A binder for this site on a PRD domain-containing protein from Photobacterium faces a mixed chemical problem. The helices and loops here present methionines and aromatic rings beside acidic and small polar side chains. Covering the greasy groups releases water favorably, but any polar group buried along with them needs a new partner.

The target sequence is: MKERLQLLQEAAVISAESANRCHKISELIETRLKVDTENEQFQMLIIHLARAFDRINNGAPIDHGMDDEMFAEIMMDPIFPQVDILNREIIRIMNVVVPKAENSFFLSNILSLYYSVSEEA

The starting binder is a 124-residue nanobody: EVQLVESGGGLVRAGGSLRLSCAASLRFNLRFTRAVGWFRQDPGKEREFVAAIKTFSGSTSYPDSVKGRFTISKDNARNAVYLQMNNLKPEDTAVYYCAVLSLRAASENDYRYWGQGTQVTVSS

Modelled complex:
């Protein structure tokens, strides 16, 4: 994960600050979920968080969140409490105010990661 | 709001090819699903399963009627799924629908979100 974030930073796709925070977030997730760094959902989550950090920090967060019907299903999922706890820890590391629309995709990405790890096991 | 839109249908001669696209809205991201499928339906008949791709493994499945002729694929960057249909036959004439199996789906057959469909007509 560290090497991928470094490549994106060197290519100016993400900021140095987002790369640093998302490296810490990736270590948290690896420890919590014991997920392989080559897991596609994990890689996509980390890249999503890095780009979202840069959007929020530049004053241009997304305006519209996830589809309401699909998001309602996510919030009703039995593992949502665990997803919400991890999301709050991630946001603490990001150290920015995350608007509701951005947060809906954070939660969706995390739930998807939980299912991806479950299917590999 | 529109979640899924099929395109790429049309009229084609037997033996020909078509590529169907299923584009999802930005708010309806296909990464947050268990599978995306293609189905087809003739008027007055039950919908028939045509193809599926599992979101996480990328594994694909097809019924014998299309196996070897049809290929499902996904493009996460475009938030889209495709159906490549080769060696088309008159029997392939139908309305083709894409559909999504949500993360919470109770069974592999519990497709809940559907597009409006695209017509494929194969002339002899």
């Amino acid at each position: 994960m560290k090497e991928r974030l470094q490549l994106l930073q060197e290519a100016a796709v993400i900021s140095a600050e987002s790369a640093n925070r998302c490296h810490k977030i990736s270590e948290l997730i690896e420890t919590r979920l014991k997920v392989d760094t080559e897991n596609e959902q994990f890689q996509m989550l980390i890249i999503h968080l890095a780009r979202a950090f840069d959007r929020i920090n530049n004053g241009a967060p997304i305006d519209h969140g996830m589809d309401d019907e699909m998001f309602a299903e996510i919030m009703m999922d039995p593992i949502f409490p665990q997803v919400d706890i991890l999301n709050r820890e991630i946001i603490r590391i990001m150290n920015v105010v995350v608007p509701k629309a951005e947060n809906s995709f954070f939660l969706s990405n995390i739930l998807s990661l939980y299912y991806s790890v479950s299917e590999e096991a | 709001e529109v979640q899924l839109v099929e395109s790429g249908g049309g009229l084609v001669r037997a033996g020909g090819s078509l590529r169907l696209s299923c584009a999802a809205s930005l708010r309806f991201n296909l990464r947050f699903t268990r599978a995306v499928g293609w189905f087809r339906q003739d008027p007055g008949k039950e919908r028939e399963f045509v193809a599926a791709i599992k979101t996480f493994s990328g594994s694909t499945s097809y019924p014998d009627s299309v196996k070897g002729r049809f290929t499902i694929s996904k493009d996460n960057a475009r938030n889209a799924v495709y159906l490549q249909m080769n060696n088309l036959k008159p029997e392939d004439t139908a309305v083709y629908y894409c559909a999504v199996l949500s993360l919470r789906a109770a069974s592999e057959n519990d497709y809940r979100y559907w597009g409006q469909g695209t017509q494929v007509t194969v002339s002899s």

Residues are numbered sequentially along each chain, not by an antibody scheme. Every structure and binding effect here is computed rather than measured. Each variant is made from the best design so far, the baseline, and compared with it.

In the starting model, the binder's CDR1 loop lays Phe28 against target Asp67 and Met70, and Phe32 against target Met66, Phe105, Ser108 and Asn109. CDR2 places Phe56 beside target Tyr115. From CDR3, Leu103 touches that same tyrosine, while Ser102, Arg104, Arg112 and Tyr113 gather around target Glu73. All substitutions below are in the binder.

Summed up in a word, the prediction for Phe56→Tyr is worse, and by a wide margin. The original ring rests against target Gln41, Ser112, Tyr115, Ser116 and Glu119. With tyrosine, the model cannot place the binder reliably. Only a hydroxyl has been added, which suggests that this spot accommodates a longer, polar-tipped ring poorly.

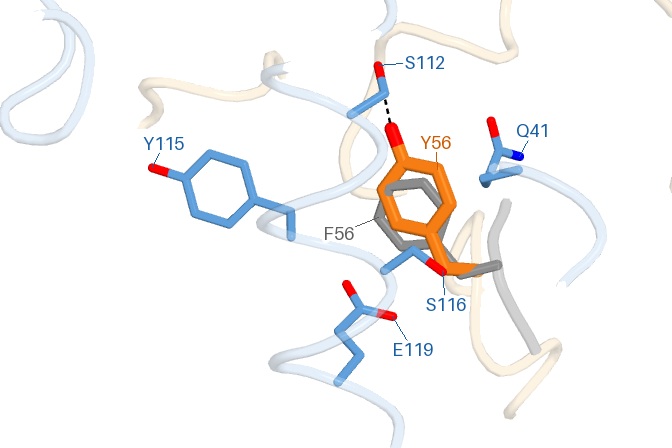
Phe56→Tyr beside target Gln41, Ser112, Tyr115, Ser116 and Glu119, with the old side chain gray, the new one orange and target residues blue. In every panel, a dashed line is a polar contact in that particular model; a bond that most other predictions lack is treated as absent in the text.

What Asn29→Arg + Phe56→Leu + Asn109→Lys does, basically, is reduce predicted binding sharply. In the baseline, binder Asn29 only grazes target Met70, and binder Asn109 has no lasting contact. Losing the well-packed ring at position 56 is the obvious suspect, but the variant gives no dependable structure, and the three changes cannot be separated here.

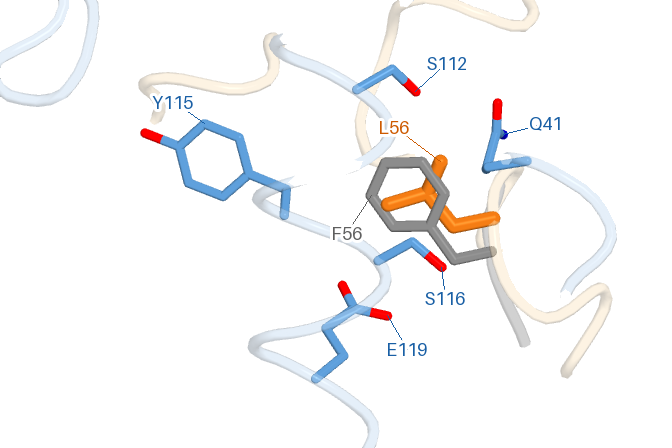
Phe56→Leu among target Gln41, Ser112, Tyr115, Ser116 and Glu119.

With Phe32→Leu + Arg112→Gln + Tyr113→Asn, modelled binding deteriorates greatly versus the baseline. Binder Arg112 had formed a salt bridge with target Glu73, and binder Tyr113 had hydrogen-bonded to it. No trustworthy complex emerges, plausibly because a charge and two packing rings disappear together.

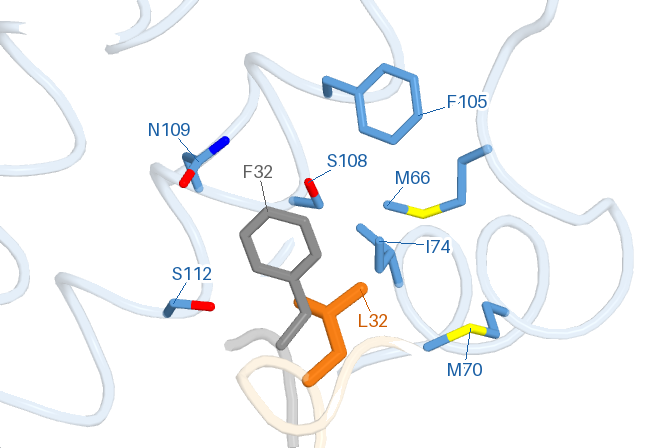
Phe32→Leu with nearby target residues, including Met66, Met70, Phe105 and Asn109.

In terms of predicted binding, Phe56→Ile is a long step backward. The binder no longer settles into a clear position. Isoleucine is hydrophobic but smaller and branched near the backbone, so this design may depend on the broad contact that phenylalanine makes around target Tyr115.

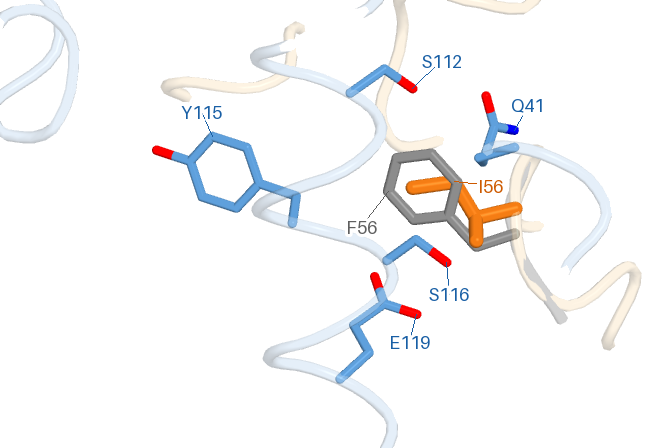
Phe56→Ile beside target Gln41, Ser112, Tyr115, Ser116 and Glu119.

According to the structural model, Arg31→Ser + Phe32→Tyr + Leu103→Tyr decreases binding severely. Binder Arg31 had lain against target Met44 and hydrogen-bonded to target Asn109, a reach that serine is unlikely to match. Both tyrosines also bring hydroxyls into packed positions. Any of these could be responsible, as the variant's placement is too uncertain to interpret.

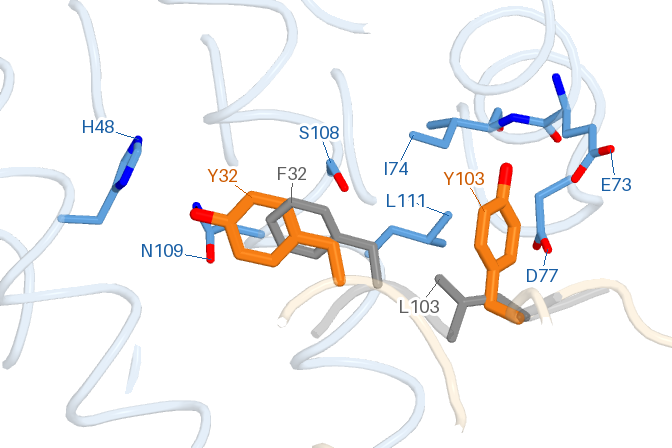
Phe32→Tyr and Leu103→Tyr with target residues including Glu73, Ser108, Asn109 and Leu111.

Predicted affinity following Asn29→Arg + Phe56→Leu + Leu103→Phe increases over the baseline. Binder Arg29 now reaches target Phe105, and Leu56 keeps the old ring's partners except target Ser112. Binder Phe103 lies against target Ser112 and Tyr115, giving up leucine's contact with Leu111. Elsewhere, binder Arg104 gains a salt bridge to target Glu73, while Arg31 loses a backbone hydrogen bond to target Ser112.

Arg29 and Leu56 fared badly in different company, so the larger ring at 103 may compensate for the smaller side chain at 56, both of which touch target Tyr115. All three substitutions enter the baseline.

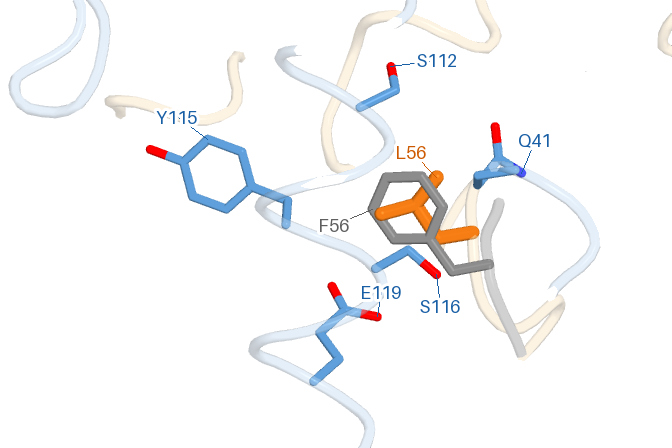
Phe56→Leu against target Gln41, Ser112, Tyr115, Ser116 and Glu119.

The short verdict on Arg27→Leu + Arg29→Phe + Phe32→Ser is that predicted binding is far worse. Binder Arg27 had run along target Met66 and Asp67, pairing backbones with the latter, while Arg29 and Phe32 shared target Phe105. The model finds no convincing arrangement. Serine probably leaves a gap that new hydrophobic groups elsewhere in the loop cannot fill, though its effect is not isolated.

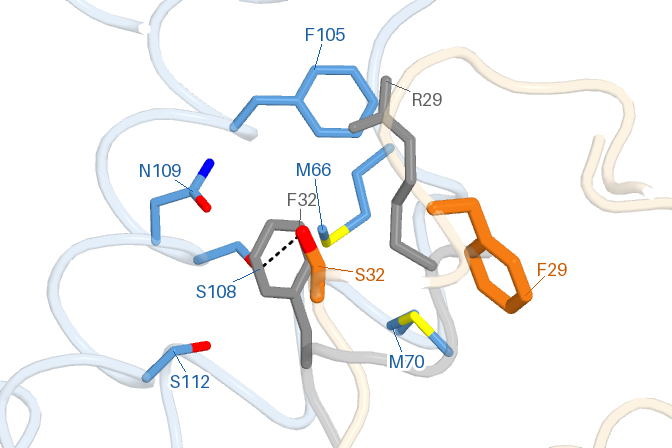
Phe32→Ser and Arg29→Phe with target residues including Met66, Met70 and Phe105.

In essence, Phe28→Tyr + Arg31→Gln + Phe32→Leu cuts computed binding heavily. In this baseline, binder Arg31 hydrogen-bonds to target Gln41 and Asn109, and each of the two phenylalanines touches a target methionine. Flexible methionines fit well against flat rings, so altering both rings while shortening the arginine may loosen CDR1. No reliable complex is available to confirm this.

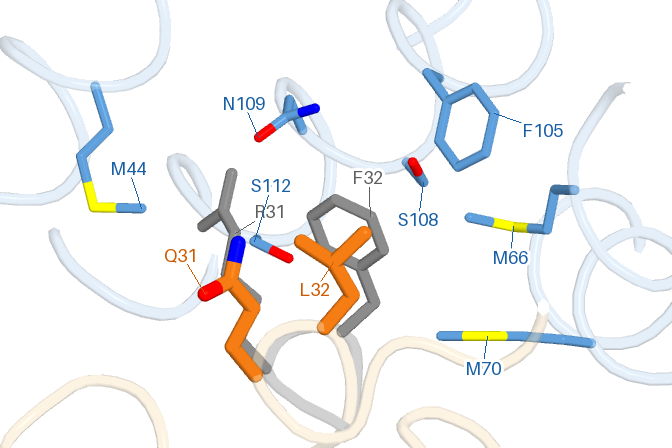
Phe32→Leu and Arg31→Gln with target residues including Met44, Met66, Phe105 and Asn109.

With Thr33→Ser, predicted binding deteriorates versus the baseline. Either residue only brushes target Met70, so the contacts do not explain the loss. Threonine's extra methyl group might help shape the loop.

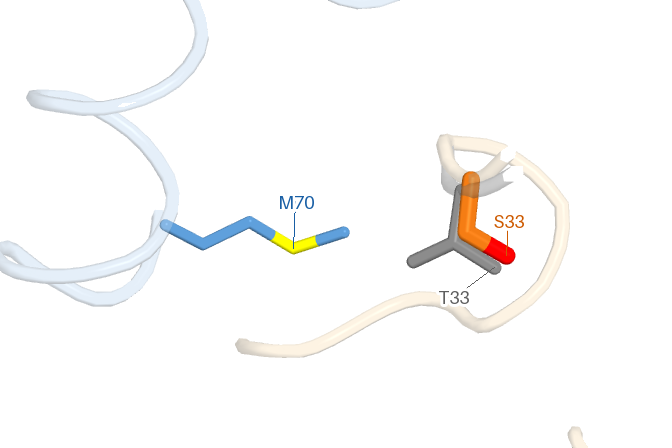
Thr33→Ser near target Met70.

For modelled binding, Arg31→Met + Phe32→Leu + Ser102→Arg is a large step backward. Methionine cannot donate arginine's side-chain hydrogen bonds, and leucine again removes the ring at 32. Binder Ser102 had hydrogen-bonded to target Glu73, where arginine offers a complementary charge but much more bulk. With the binder's position unresolved, the blame cannot be divided.

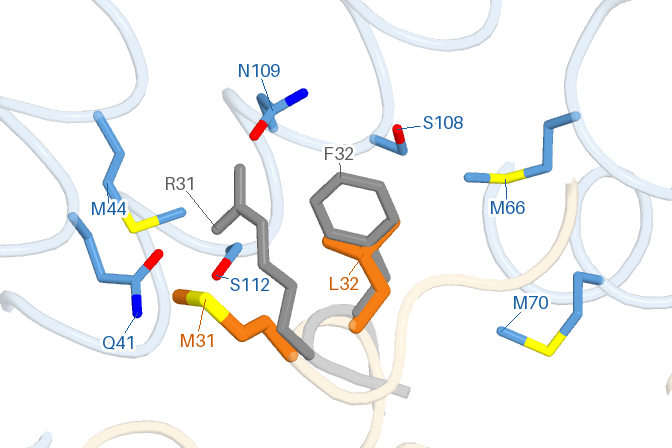
Phe32→Leu and Arg31→Met with target residues including Gln41, Met44, Met66 and Asn109.

The model indicates that Lys54→Arg + Ser57→Gly + Phe103→Tyr greatly decreases binding. Binder Lys54 had no persistent partner and Ser57 scarcely reached target Glu119, whereas Phe103 sat against target Ser112 and Tyr115. No clear binding mode remains. Both variants carrying Tyr103 fare badly, hinting at an unwelcome hydroxyl, although glycine could also make CDR2 too flexible.

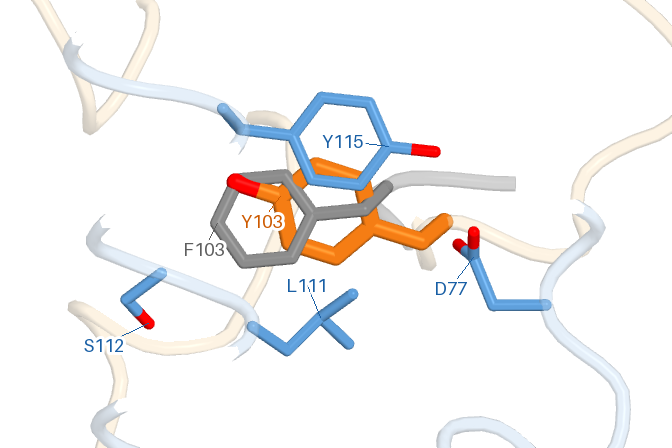
Phe103→Tyr beside target Asp77, Leu111, Ser112 and Tyr115.

Following Asn109→Lys, expected affinity rises relative to the baseline. Neither side chain at this binder position touches the target consistently, although binder Arg31 recovers its backbone hydrogen bond to target Ser112. The benefit may be indirect, through loop shape or added positive charge near an acidic surface. Lys109 is carried forward.

This new baseline differs from the poorly performing second variant only in having Phe103 instead of leucine. That comparison isolates the ring at 103 as a major predicted benefit in this background.

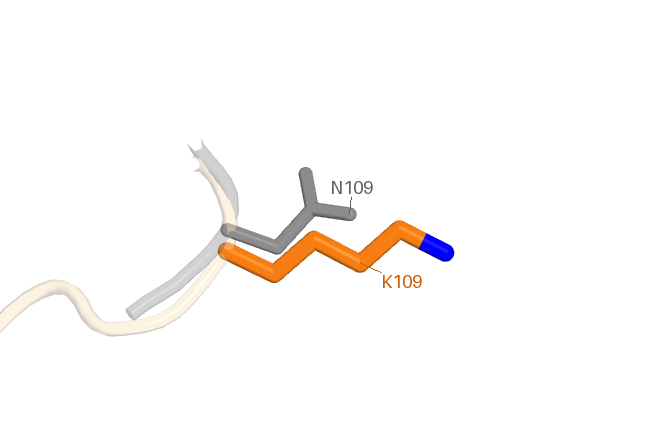
Asn109→Lys on the binder, with no target residue close enough to be drawn.

In a word, the prediction for Tyr113→Leu is worse. Tyrosine had rested on target Glu69 and Glu73, hydrogen-bonding to the backbone of the first and also to the second. Leucine has no hydroxyl and hardly reaches Glu69. Binder Gln3 also loses its hold on target Asp67 and Glu69, and new packing by binder Val2 and Arg112 apparently fails to compensate.

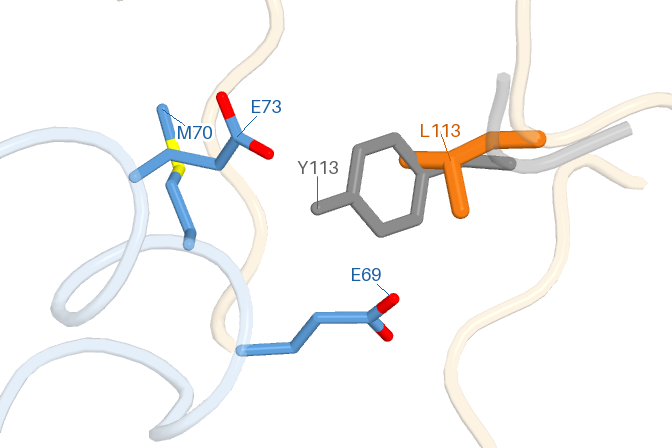
Tyr113→Leu beside target Glu69, Met70 and Glu73.

What Thr55→Trp + Ser102→Pro + Ala106→Thr does is boost predicted binding. Binder Pro102 rests against target Glu73 in place of serine's hydrogen bond, while positions 55 and 106 make no sustained contact before or after. Binder Gln3 lets go of target Asp67, and Arg31 again loses its backbone bond to target Ser112. These contacts do not account for the gain. Proline may stiffen CDR3 in a useful shape, but the credit belongs to the trio, which joins the baseline.

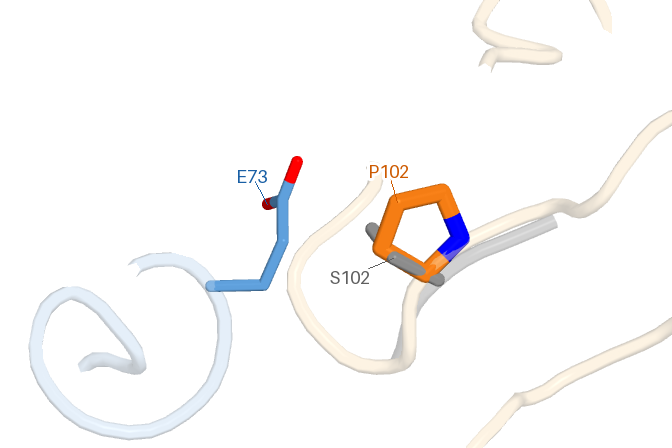
Ser102→Pro beside target Glu73.

With Leu56→Tyr, computed binding falls far below the baseline. Tyrosine keeps contact with target Gln41, Ser116 and Glu119 and adds a hydrogen bond to Ser112, but it loses the packing against target Tyr115. A new hydrogen bond partly just replaces one to water, so it may be poor payment for lost hydrophobic contact.

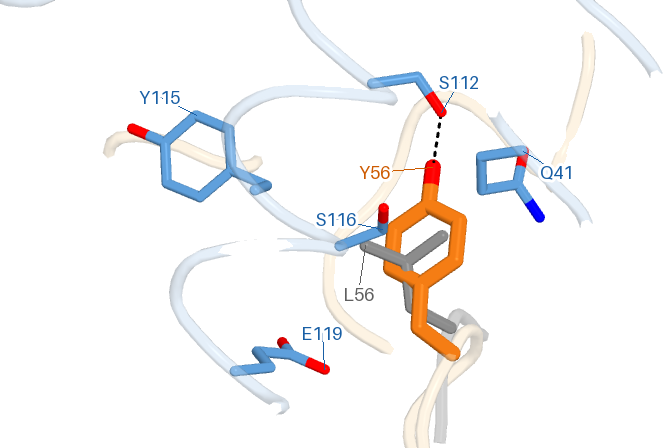
Leu56→Tyr among target Gln41, Ser112, Tyr115, Ser116 and Glu119.

In terms of predicted binding, Leu56→Ile is neither a clear gain nor a clear loss. Isoleucine drops the contact with target Glu119 but keeps Gln41, Tyr115 and Ser116, and Leu56 stays in the baseline. Isoleucine was very costly in the starting design, but there it replaced phenylalanine and lacked the possible support of binder Phe103.

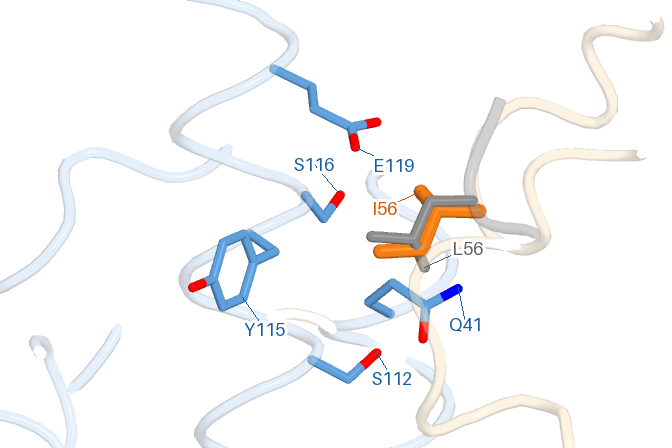
Leu56→Ile among target Gln41, Ser112, Tyr115, Ser116 and Glu119.

The best design overall carries Asn29→Arg + Thr55→Trp + Phe56→Leu + Ser102→Pro + Leu103→Phe + Ala106→Thr + Asn109→Lys. Its interface is modelled with confidence, and it is predicted to bind far better than the starting nanobody.

Its sequence is: EVQLVESGGGLVRAGGSLRLSCAASLRFRLRFTRAVGWFRQDPGKEREFVAAIKWLSGSTSYPDSVKGRFTISKDNARNAVYLQMNNLKPEDTAVYYCAVLPFRATSEKDYRYWGQGTQVTVSS

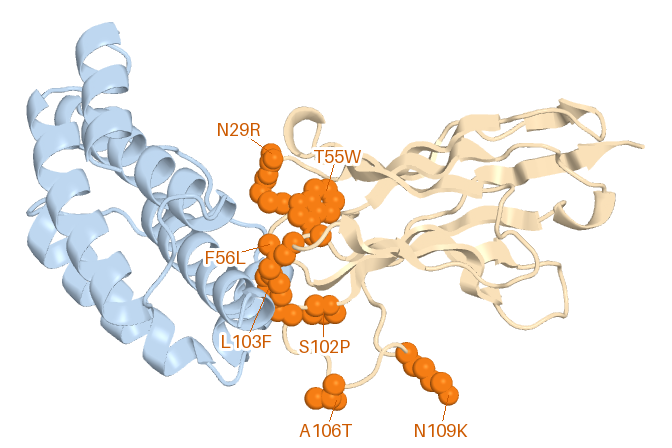
The final complex, with the target pale blue, the binder pale orange and side chains that differ from the start as orange spheres.

The predictions favor a binder that covers target Tyr115 with nonpolar side chains: phenylalanine at 103, which in the final model also meets target Leu111 and Ser112, together with leucine or isoleucine at 56. In CDR1 they favor keeping Phe28 and Phe32 over the patch formed by target Met66, Met70 and Phe105, with arginines at 27, 29 and 31 supplying packing or hydrogen bonds, although these positions were only changed in combination. Around target Glu73, the favored arrangement has binder Tyr113 for hydrogen bonding, Arg104 and Arg112 for salt bridges, and Pro102 for packing. Binder Thr33 and Lys109 are preferred despite little or no direct contact.

The clearest things to avoid, by these predictions, are tyrosine at 56 and leucine in place of Tyr113. Tyrosine at 103 and replacements of Phe32 also deserve caution: neither was tried alone, but every variant containing either is predicted to bind far worse.